Tuning a minibinder against a rubrerythrin domain protein

The starting design is a 69-residue minibinder whose three helices sit against a helical surface of its target, a bacterial rubrerythrin diiron-binding domain-containing protein. All structures and binding outcomes here are computed predictions, not measurements.

Target sequence: MNTAAGRPGGHAMSEAKKQEMIKAIKDAIMVEIKGQQLYHHAATQTTDPQAKAMFEMLARDEDDHVRILMVQYKSLMEDGAINLDDVHPAEVDHGSQGVISDDFKKSIKRGEFEMAIIGIGCDLENKAIAYYKKHAAKTEDPDLKQLFTWLVEWEDGHLAQLMELERIYQDAYWADQGFSPM

Starting binder: KKYPEDFENYSHEELLDLLIAQLRDFGSIGGADPDDVEEIVKEMYEKLKVAQISFLKYNIRQFNDILNN

Computed backbone of the complex, before any changes:
């Protein structure tokens, strides 16, 4: 029988567990910065004002993801714990609440750049969702599990918005073909 | 090691180099494999080359807050 040192009676986590959580948060931050940069870049480059507003909303949500994770990194390094007291999911989850408006659908134009961004974004969001699902299932810390579960939900909202935007551009393509019946 | 806190007049290249150094240090925490860290940093460098100055400055401040202790 191998009795591991550092099995506390529920008041402190072992150093090995702490280092696992630090690594998971560190890797999560690196994942989120990729999405952060993608949507900020897309917002500055698109010439479609409605697509710009969408990318800006996604970029702000990604900024919040990075900020929240960095706060948790500091909390874990300084206090040895995840602290969710200041995390307010409704204030962060604009992607699952933000619905593409009918005015946006009517104004959207042909978007080769935007479609490329959507493809990259969907890939990143799927990878982030898979990452967070895996680590939420794996961690024994209930606060880290809750945080990563929220991140799955937040990124699912982003993926749903990107997929709807994709369909809107596809529908605009069909409409453009119908206006040139020659 | 402390990173500069006054980078208001840095060029884009100087800001990029600073943020890349921060990402390398951050990625290396906890004894990460140096080859894996460098691969990630090279990927991030290519993405950040086209980032706006304001984006670079924002993230430099975020990393200063967690690395300059």
């Amino acid at each position: 029988m191998n009795t591991a040192a550092g099995r506390p009676g529920g008041h402190a986590m072992s150093e090995a567990k702490k280092q696992e959580m630090i690594k998971a948060i560190k890797d999560a931050i690196m994942v989120e910065i990729k999405g952060q940069q993608l949507y900020h870049h897309a917002a500055t480059q698109t010439t479609d004002p409605q697509a710009k507003a969408m990318f800006e909303m996604l970029a702000r949500d990604e900024d919040d993801h990075v900020r929240i994770l960095m706060v948790q990194y500091k909390s874990l390094m300084e206090d040895g714990a995840i602290n969710l007291d200041d995390v307010h999911p409704a204030e962060v989850d604009h992607g699952s609440q933000g619905v593409i408006s009918d005015d946006f659908k009517k104004s959207i134009k042909r978007g080769e750049f935007e479609m490329a961004i959507i493809g990259i974004g969907c890939d990143l969001e799927n990878k982030a969702i898979a990452y967070y699902k895996k680590h939420a299932a794996k961690t024994e810390d209930p606060d880290l599990k809750q945080l990563f579960t929220w991140l799955v939900e937040w990124e699912d909202g982003h993926l749903a918005q990107l997929m709807e935007l994709e369909r809107i551009y596809q529908d605009a393509y069909w409409a453009d073909q119908g206006f040139s019946p020659m | 090691k402390k990173y500069p806190e006054d980078f208001e007049n840095y060029s884009h290249e100087e800001l990029l180099d600073l943020l890349i150094a921060q990402l390398r240090d951050f990625g290396s925490i906890g004894g990460a494999d140096p080859d894996d860290v460098e691969e990630i940093v090279k990927e991030m460098y290519e993405k950040l080359k086209v980032a706006q100055i304001s984006f670079l400055k924002y993230n430099i401040r975020q990393f200063n807050d967690i690395l300059n202790n």

On the binder's first helix, L23 rests on target M30, and F26 lies against target K26, I29, M30 and Y73. On the second, M44 meets target I33 and K34, and E43 forms a salt bridge with that lysine. The third sets F55 against target Q36, Q37 and H40, and gathers Q62, F63 and I66 around target M70.

Each variant adds two binder mutations to the template, meaning the best design so far, and is compared with it.

Do A32S and F63D cost us anything in binding to the target?

Prediction: Yes, much of the binding is lost. Binder F63 normally covers target I33 and M70, while A32, in a loop, only grazes target K26. The variant has no reliable pose. A plausible cause is the price of burying a charged aspartate against two hydrophobic side chains, though the serine's effect cannot be separated out.

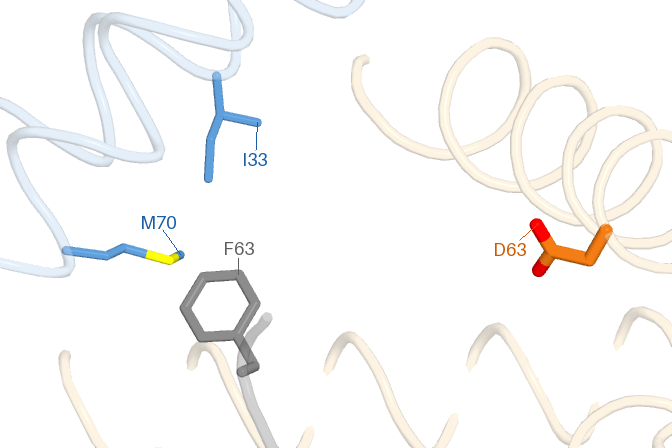
F63D laid onto the template's pose beside target I33 and M70, with the old side chain gray, the new one orange and target residues blue. These views use one predicted model apiece and draw its polar contacts as dashes; some don't hold up in repeat predictions, and the text doesn't count them.

What would you expect if F26M and K47Q were applied to the binder?

Prediction: Expect far weaker binding. Flexible methionine replaces the ring that spans target K26, I29, M30 and Y73, and glutamine replaces a lysine that shares a backbone hydrogen bond with target Q37. No dependable complex emerges. Methionine is still hydrophobic, so if position 26 is responsible, shape probably matters there too.

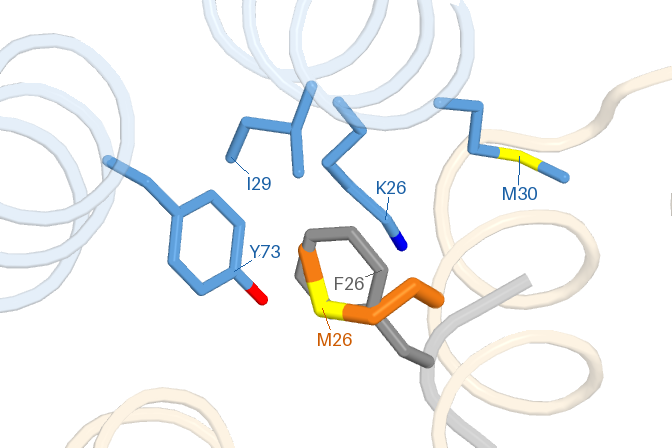
F26M with target K26, I29, M30 and Y73.

True or false: Q52L with I66V would cost the binder some of its binding?

Prediction: True, and the loss is large. In the template, binder Q52 reaches from a loop to target T44, and binder I66 touches target M70, Y73 and K74. The mutations remove a polar amide from one and a methyl group from the other. The variant cannot be placed with confidence, so its contacts do not reveal which matters.

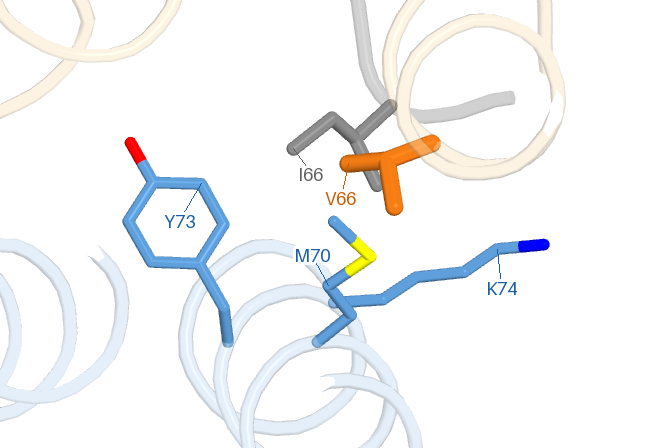
I66V with target M70, Y73 and K74.

How does a variant carrying F26K and K47M compare with the template in affinity?

Prediction: It falls far short. Lysine brings a charge to the largely hydrophobic site that binder F26 fills, right beside the target's own positive K26. That mismatch could explain why no convincing pose is found, although binder K47, next to target Q37, changes too.

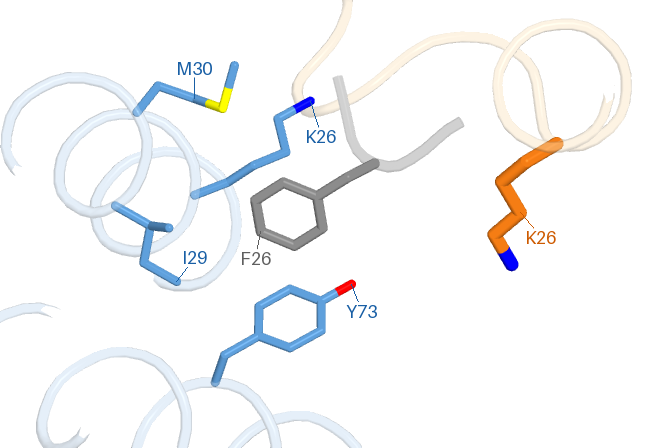
F26K laid onto the template's pose, with target K26, I29, M30 and Y73.

How would you characterise the binding outcome of Q52L with N59Y?

Prediction: Severely impaired binding. Binder N59 only brushes target Q36, and a much larger tyrosine may not fit there, but there is no trustworthy pose to check. Both variants containing Q52L fare badly, which casts some suspicion on changing the contact with target T44.

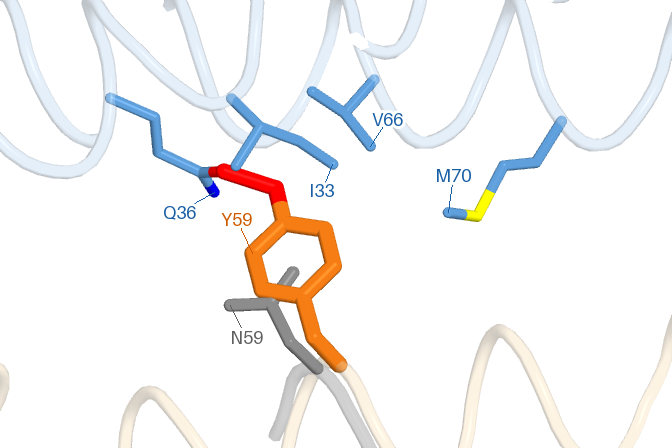
N59Y with target I33, Q36, V66 and M70.

Do F55Q and F63L make this binder stickier to the target?

Prediction: No, less sticky. Binder Q55 stays against target H40 and hydrogen-bonds to it, but gives up the ring's contacts with target Q36 and Q37. Binder L63 reaches target M70 but no longer I33. Elsewhere, binder M44 and L48 pick up target M30 and Q37 respectively, while binder K47 loses its backbone hydrogen bond. Thinner packing along the third helix may account for the decline.

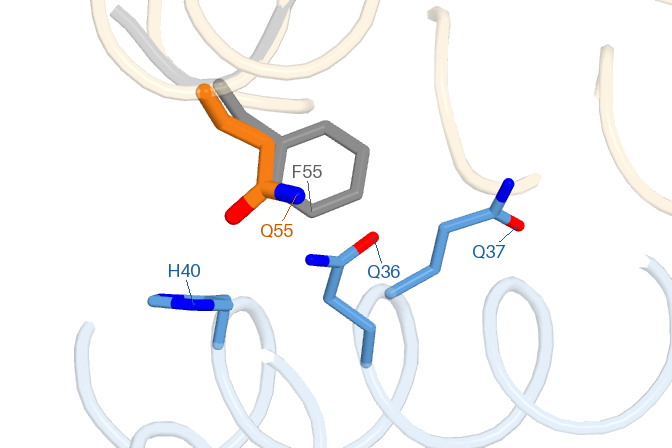
F55Q with target Q36, Q37 and H40.

Does pairing L48G with F55Q cost us any binding?

Prediction: No, it gains binding. Binder L48 has only a glancing contact with target Q37, and glycine makes no lasting one, while Q55 again rests on target H40. The second helix trades contacts: I40 gains target M30 and K34, M44 switches from target I33 to Q37, and E43 loses its salt bridge. Binder G27 also loses a backbone hydrogen bond to target K26.

Since the previous variant also carries F55Q, the difference lies in keeping F63, introducing G48, or both. Perhaps removing the leucine lets the helix settle more comfortably. L48G and F55Q join the template.

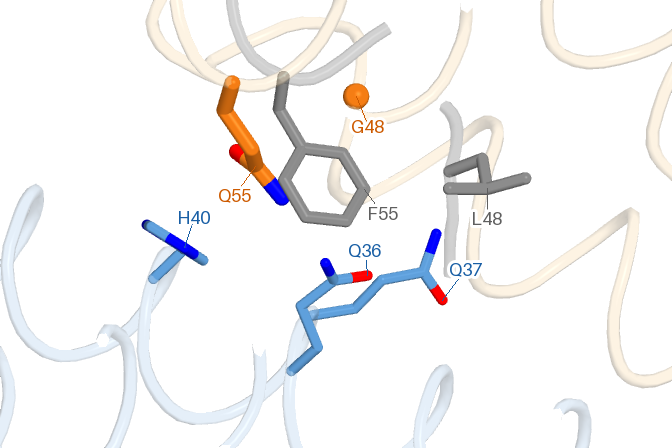
F55Q and L48G with target Q36, Q37 and H40.

What would you expect from applying I40E and M44R?

Prediction: Expect much weaker binding. Binder E40 forms a salt bridge with target K34 but drops the isoleucine's contact with target M30, and R44 stays on target Q37. The pose moves, bringing binder Y45 onto target Q37 and Q52 onto target T44 while pulling binder K47 off target Q37 and H41. A new salt bridge apparently cannot make up for replacing two hydrophobic residues with charged ones.

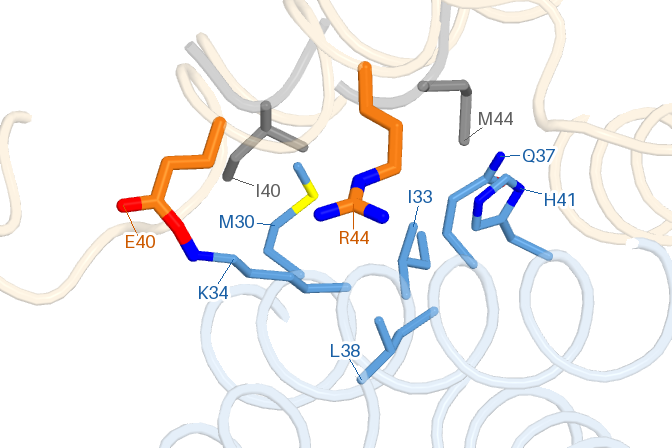
I40E and M44R with target M30, I33, K34, Q37, L38 and H41.

True or false: G27L with I66V would cost the binder some of its binding?

Prediction: False; it gains binding. Binder G27 hardly reaches the target, whereas leucine lies against target M30, a good hydrophobic match. Binder V66 keeps the isoleucine's contacts with target M70 and Y73. Binder Q52 regains target T44, as I40 leaves target M30 and K34 and K47 leaves target H41.

The leucine is the likelier source of the gain, though it is never tested alone. Valine is evidently acceptable in this setting, which adds to the suspicion of Q52L in the earlier pairing. G27L and I66V are carried forward.

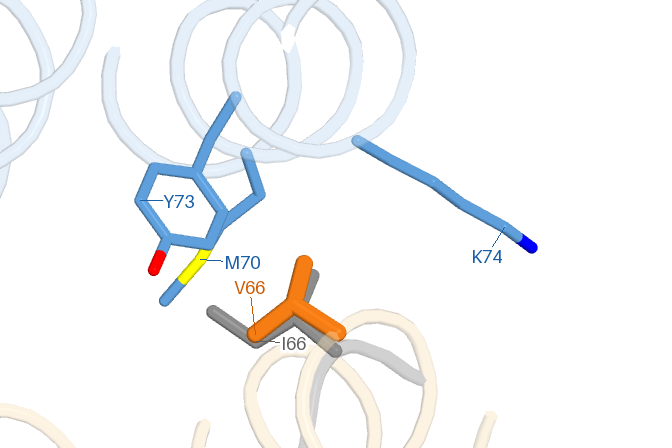
I66V with target M70, Y73 and K74.

How does the variant with F63I and V66G compare with the template in affinity?

Prediction: It falls well short. Both mutations shrink side chains around target M70, with binder F63 also serving target I33 and binder V66 serving target Y73. Glycine tends to destabilise helices as well. No reliable pose remains, plausibly because too little is left to cover this patch.

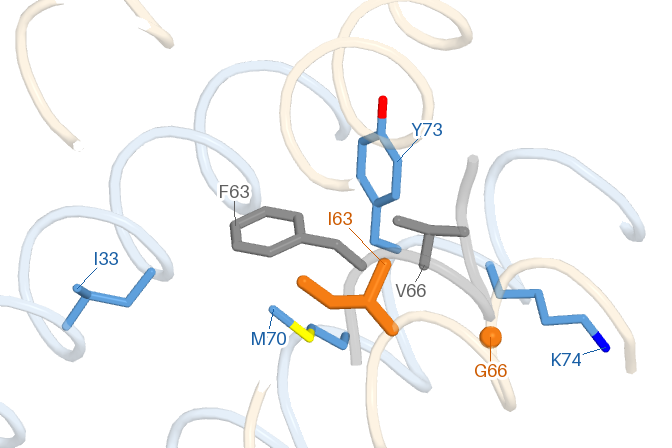
F63I and V66G with target I33, M70, Y73 and K74.

How would you characterise the effect of I29Q with F63Q?

Prediction: Greatly impaired binding. Binder I29 shares a backbone hydrogen bond with target K26, which glutamine could in principle preserve. F63Q is the more obvious suspect, since it offers a polar amide to hydrophobic target I33 and M70. With the variant's placement uncertain, that remains an inference.

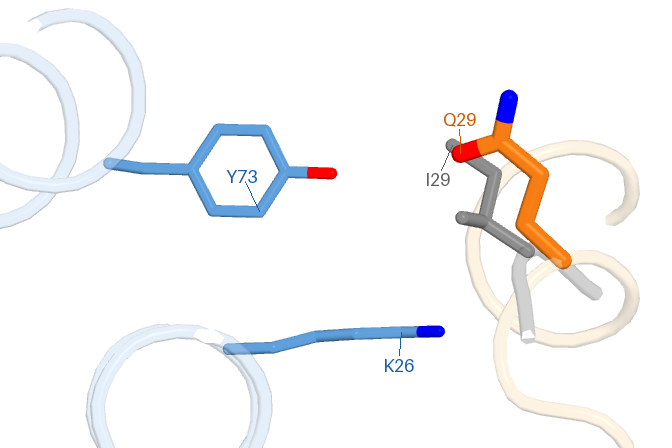
Binder I29Q laid onto the template's pose, with target K26 and Y73.

Do Y58F and D65F make the binder stickier?

Prediction: Yes, stickier. Without its hydroxyl, binder residue 58 loses a hydrogen bond to the backbone of target D63 but still leans on that residue. Binder D65 only skims target K74, whereas F65 lies across target M70, V71 and K74 and adds a backbone hydrogen bond with the lysine. Extending the hydrophobic cover probably drives the gain, though Y58F may contribute. Both mutations enter the template.

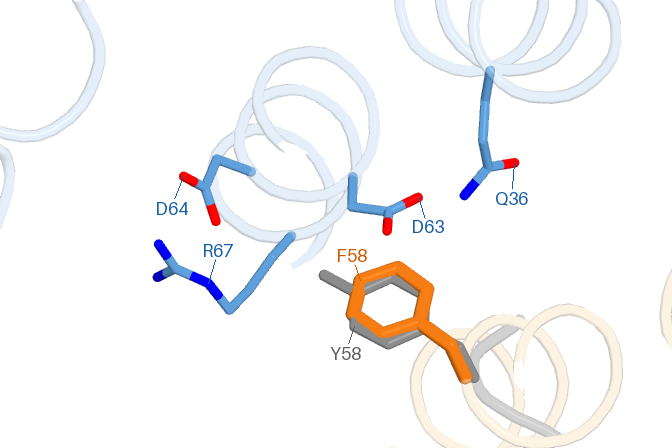
Y58F with target Q36, D63, D64 and R67.

Do F26L and N68R cost us anything in binding?

Prediction: Yes, a great deal. Leucine is hydrophobic but lacks the broad, flat face that binder F26 presents to target K26, I29, M30 and Y73. N68R, near the binder's end, adds a positive charge close to target K74. Either could explain the lack of a credible pose.

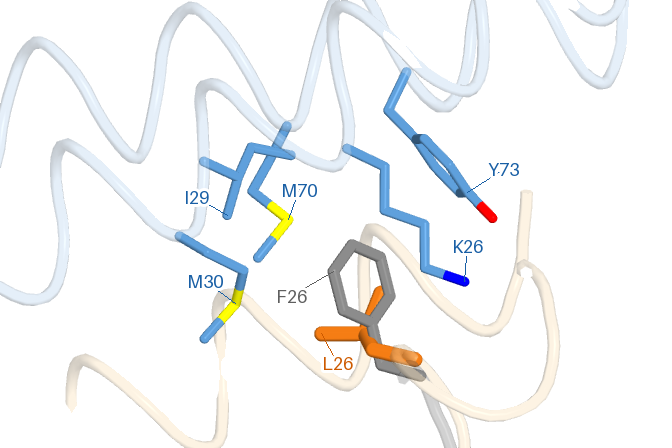
F26L laid onto the template's pose, with target K26, I29, M30, M70 and Y73.

What would you expect if F26I and I40F were applied?

Prediction: Expect far weaker binding. Branched isoleucine replaces the same ring, while binder position 40, now only just in reach of target M30, gains bulk. Again the complex is uncertain. Four different replacements for binder F26 have each accompanied a large predicted loss, which points to that ring even though each comes with a second mutation.

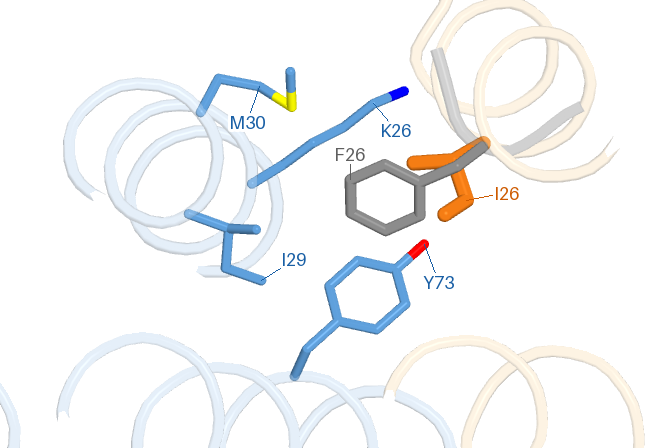
F26I laid onto the template's pose, with target K26, I29, M30 and Y73.

True or false: Q62F with V66M would cost the binder some of its binding?

Prediction: True, binding drops sharply. Binder Q62 already fits against the target's V66, R67 and M70, and the binder's own V66 meets target M70 and Y73. Enlarging both may overcrowd the space around that methionine, though there is no dependable pose to confirm it.

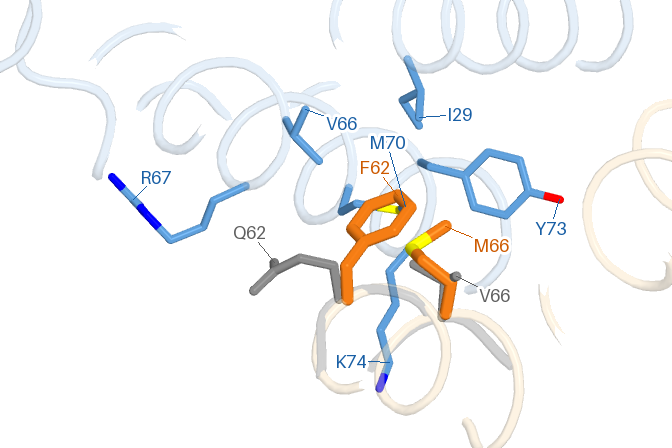
Binder Q62F and V66M laid onto the template's pose, with target I29, V66, R67, M70, Y73 and K74.

How does the variant with M44L and Q55Y compare with the template in affinity?

Prediction: It falls far short. In the current template, binder M44 touches target I33 and Q37, but the shorter, branched leucine holds no consistent contact. Binder Y55 keeps target H40 and adds Q37, yet the binder shifts and its L27 loses a backbone hydrogen bond to target K26. Lost reach at 44, added bulk at 55, or both may be responsible.

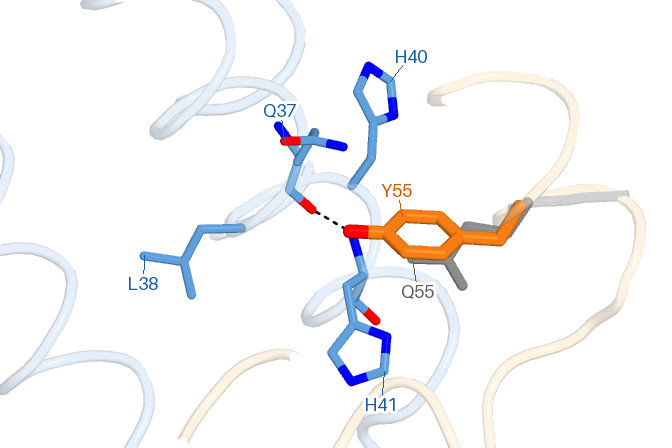
Q55Y with the template binder laid onto the variant's pose, beside target Q37, L38, H40 and H41.

The best design overall carries G27L, L48G, F55Q, Y58F, D65F and I66V. It ranks far above the start in the predictions, and its interface is modelled with confidence.

Final binder: KKYPEDFENYSHEELLDLLIAQLRDFLSIGGADPDDVEEIVKEMYEKGKVAQISQLKFNIRQFNFVLNN

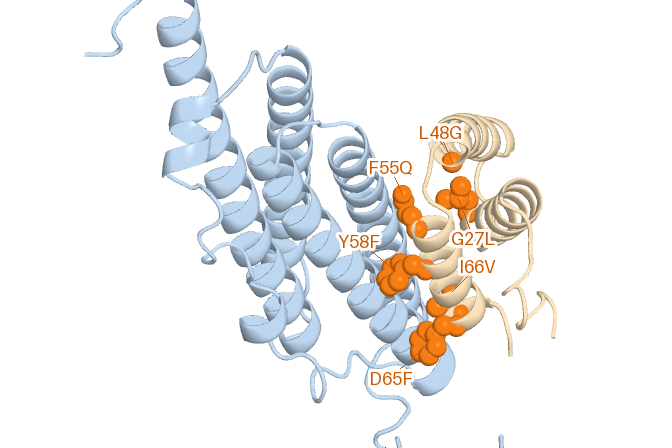
The whole final complex, with the target pale blue, the binder pale orange and side chains that differ from the start as orange spheres.

The predictions favor a binder that closely covers the target's hydrophobic patch of I29, M30, I33, M70, V71 and Y73. Phenylalanines at binder positions 26 and 63 appear to anchor it, as every variant replacing either does worse. Around them, the favored design puts leucines at 23 and 27 on target M30, phenylalanine at 65 across target M70, V71 and K74, and a compact valine at 66. A long, flexible methionine at 44 reaches target I33 and Q37.

The surrounding contacts are more polar. Glutamines at binder 52, 55 and 62 meet target T44, H40 and R67 respectively, binder N59 and N69 hydrogen-bond to target Q36 and K74, and backbone hydrogen bonds hold target K26. Because the mutations come in pairs, individual preferences remain inferences, but the predictions argue against smaller or polar replacements for the two anchors, charges at both 40 and 44, leucine at 52, and extra bulk at 62 and 66 together.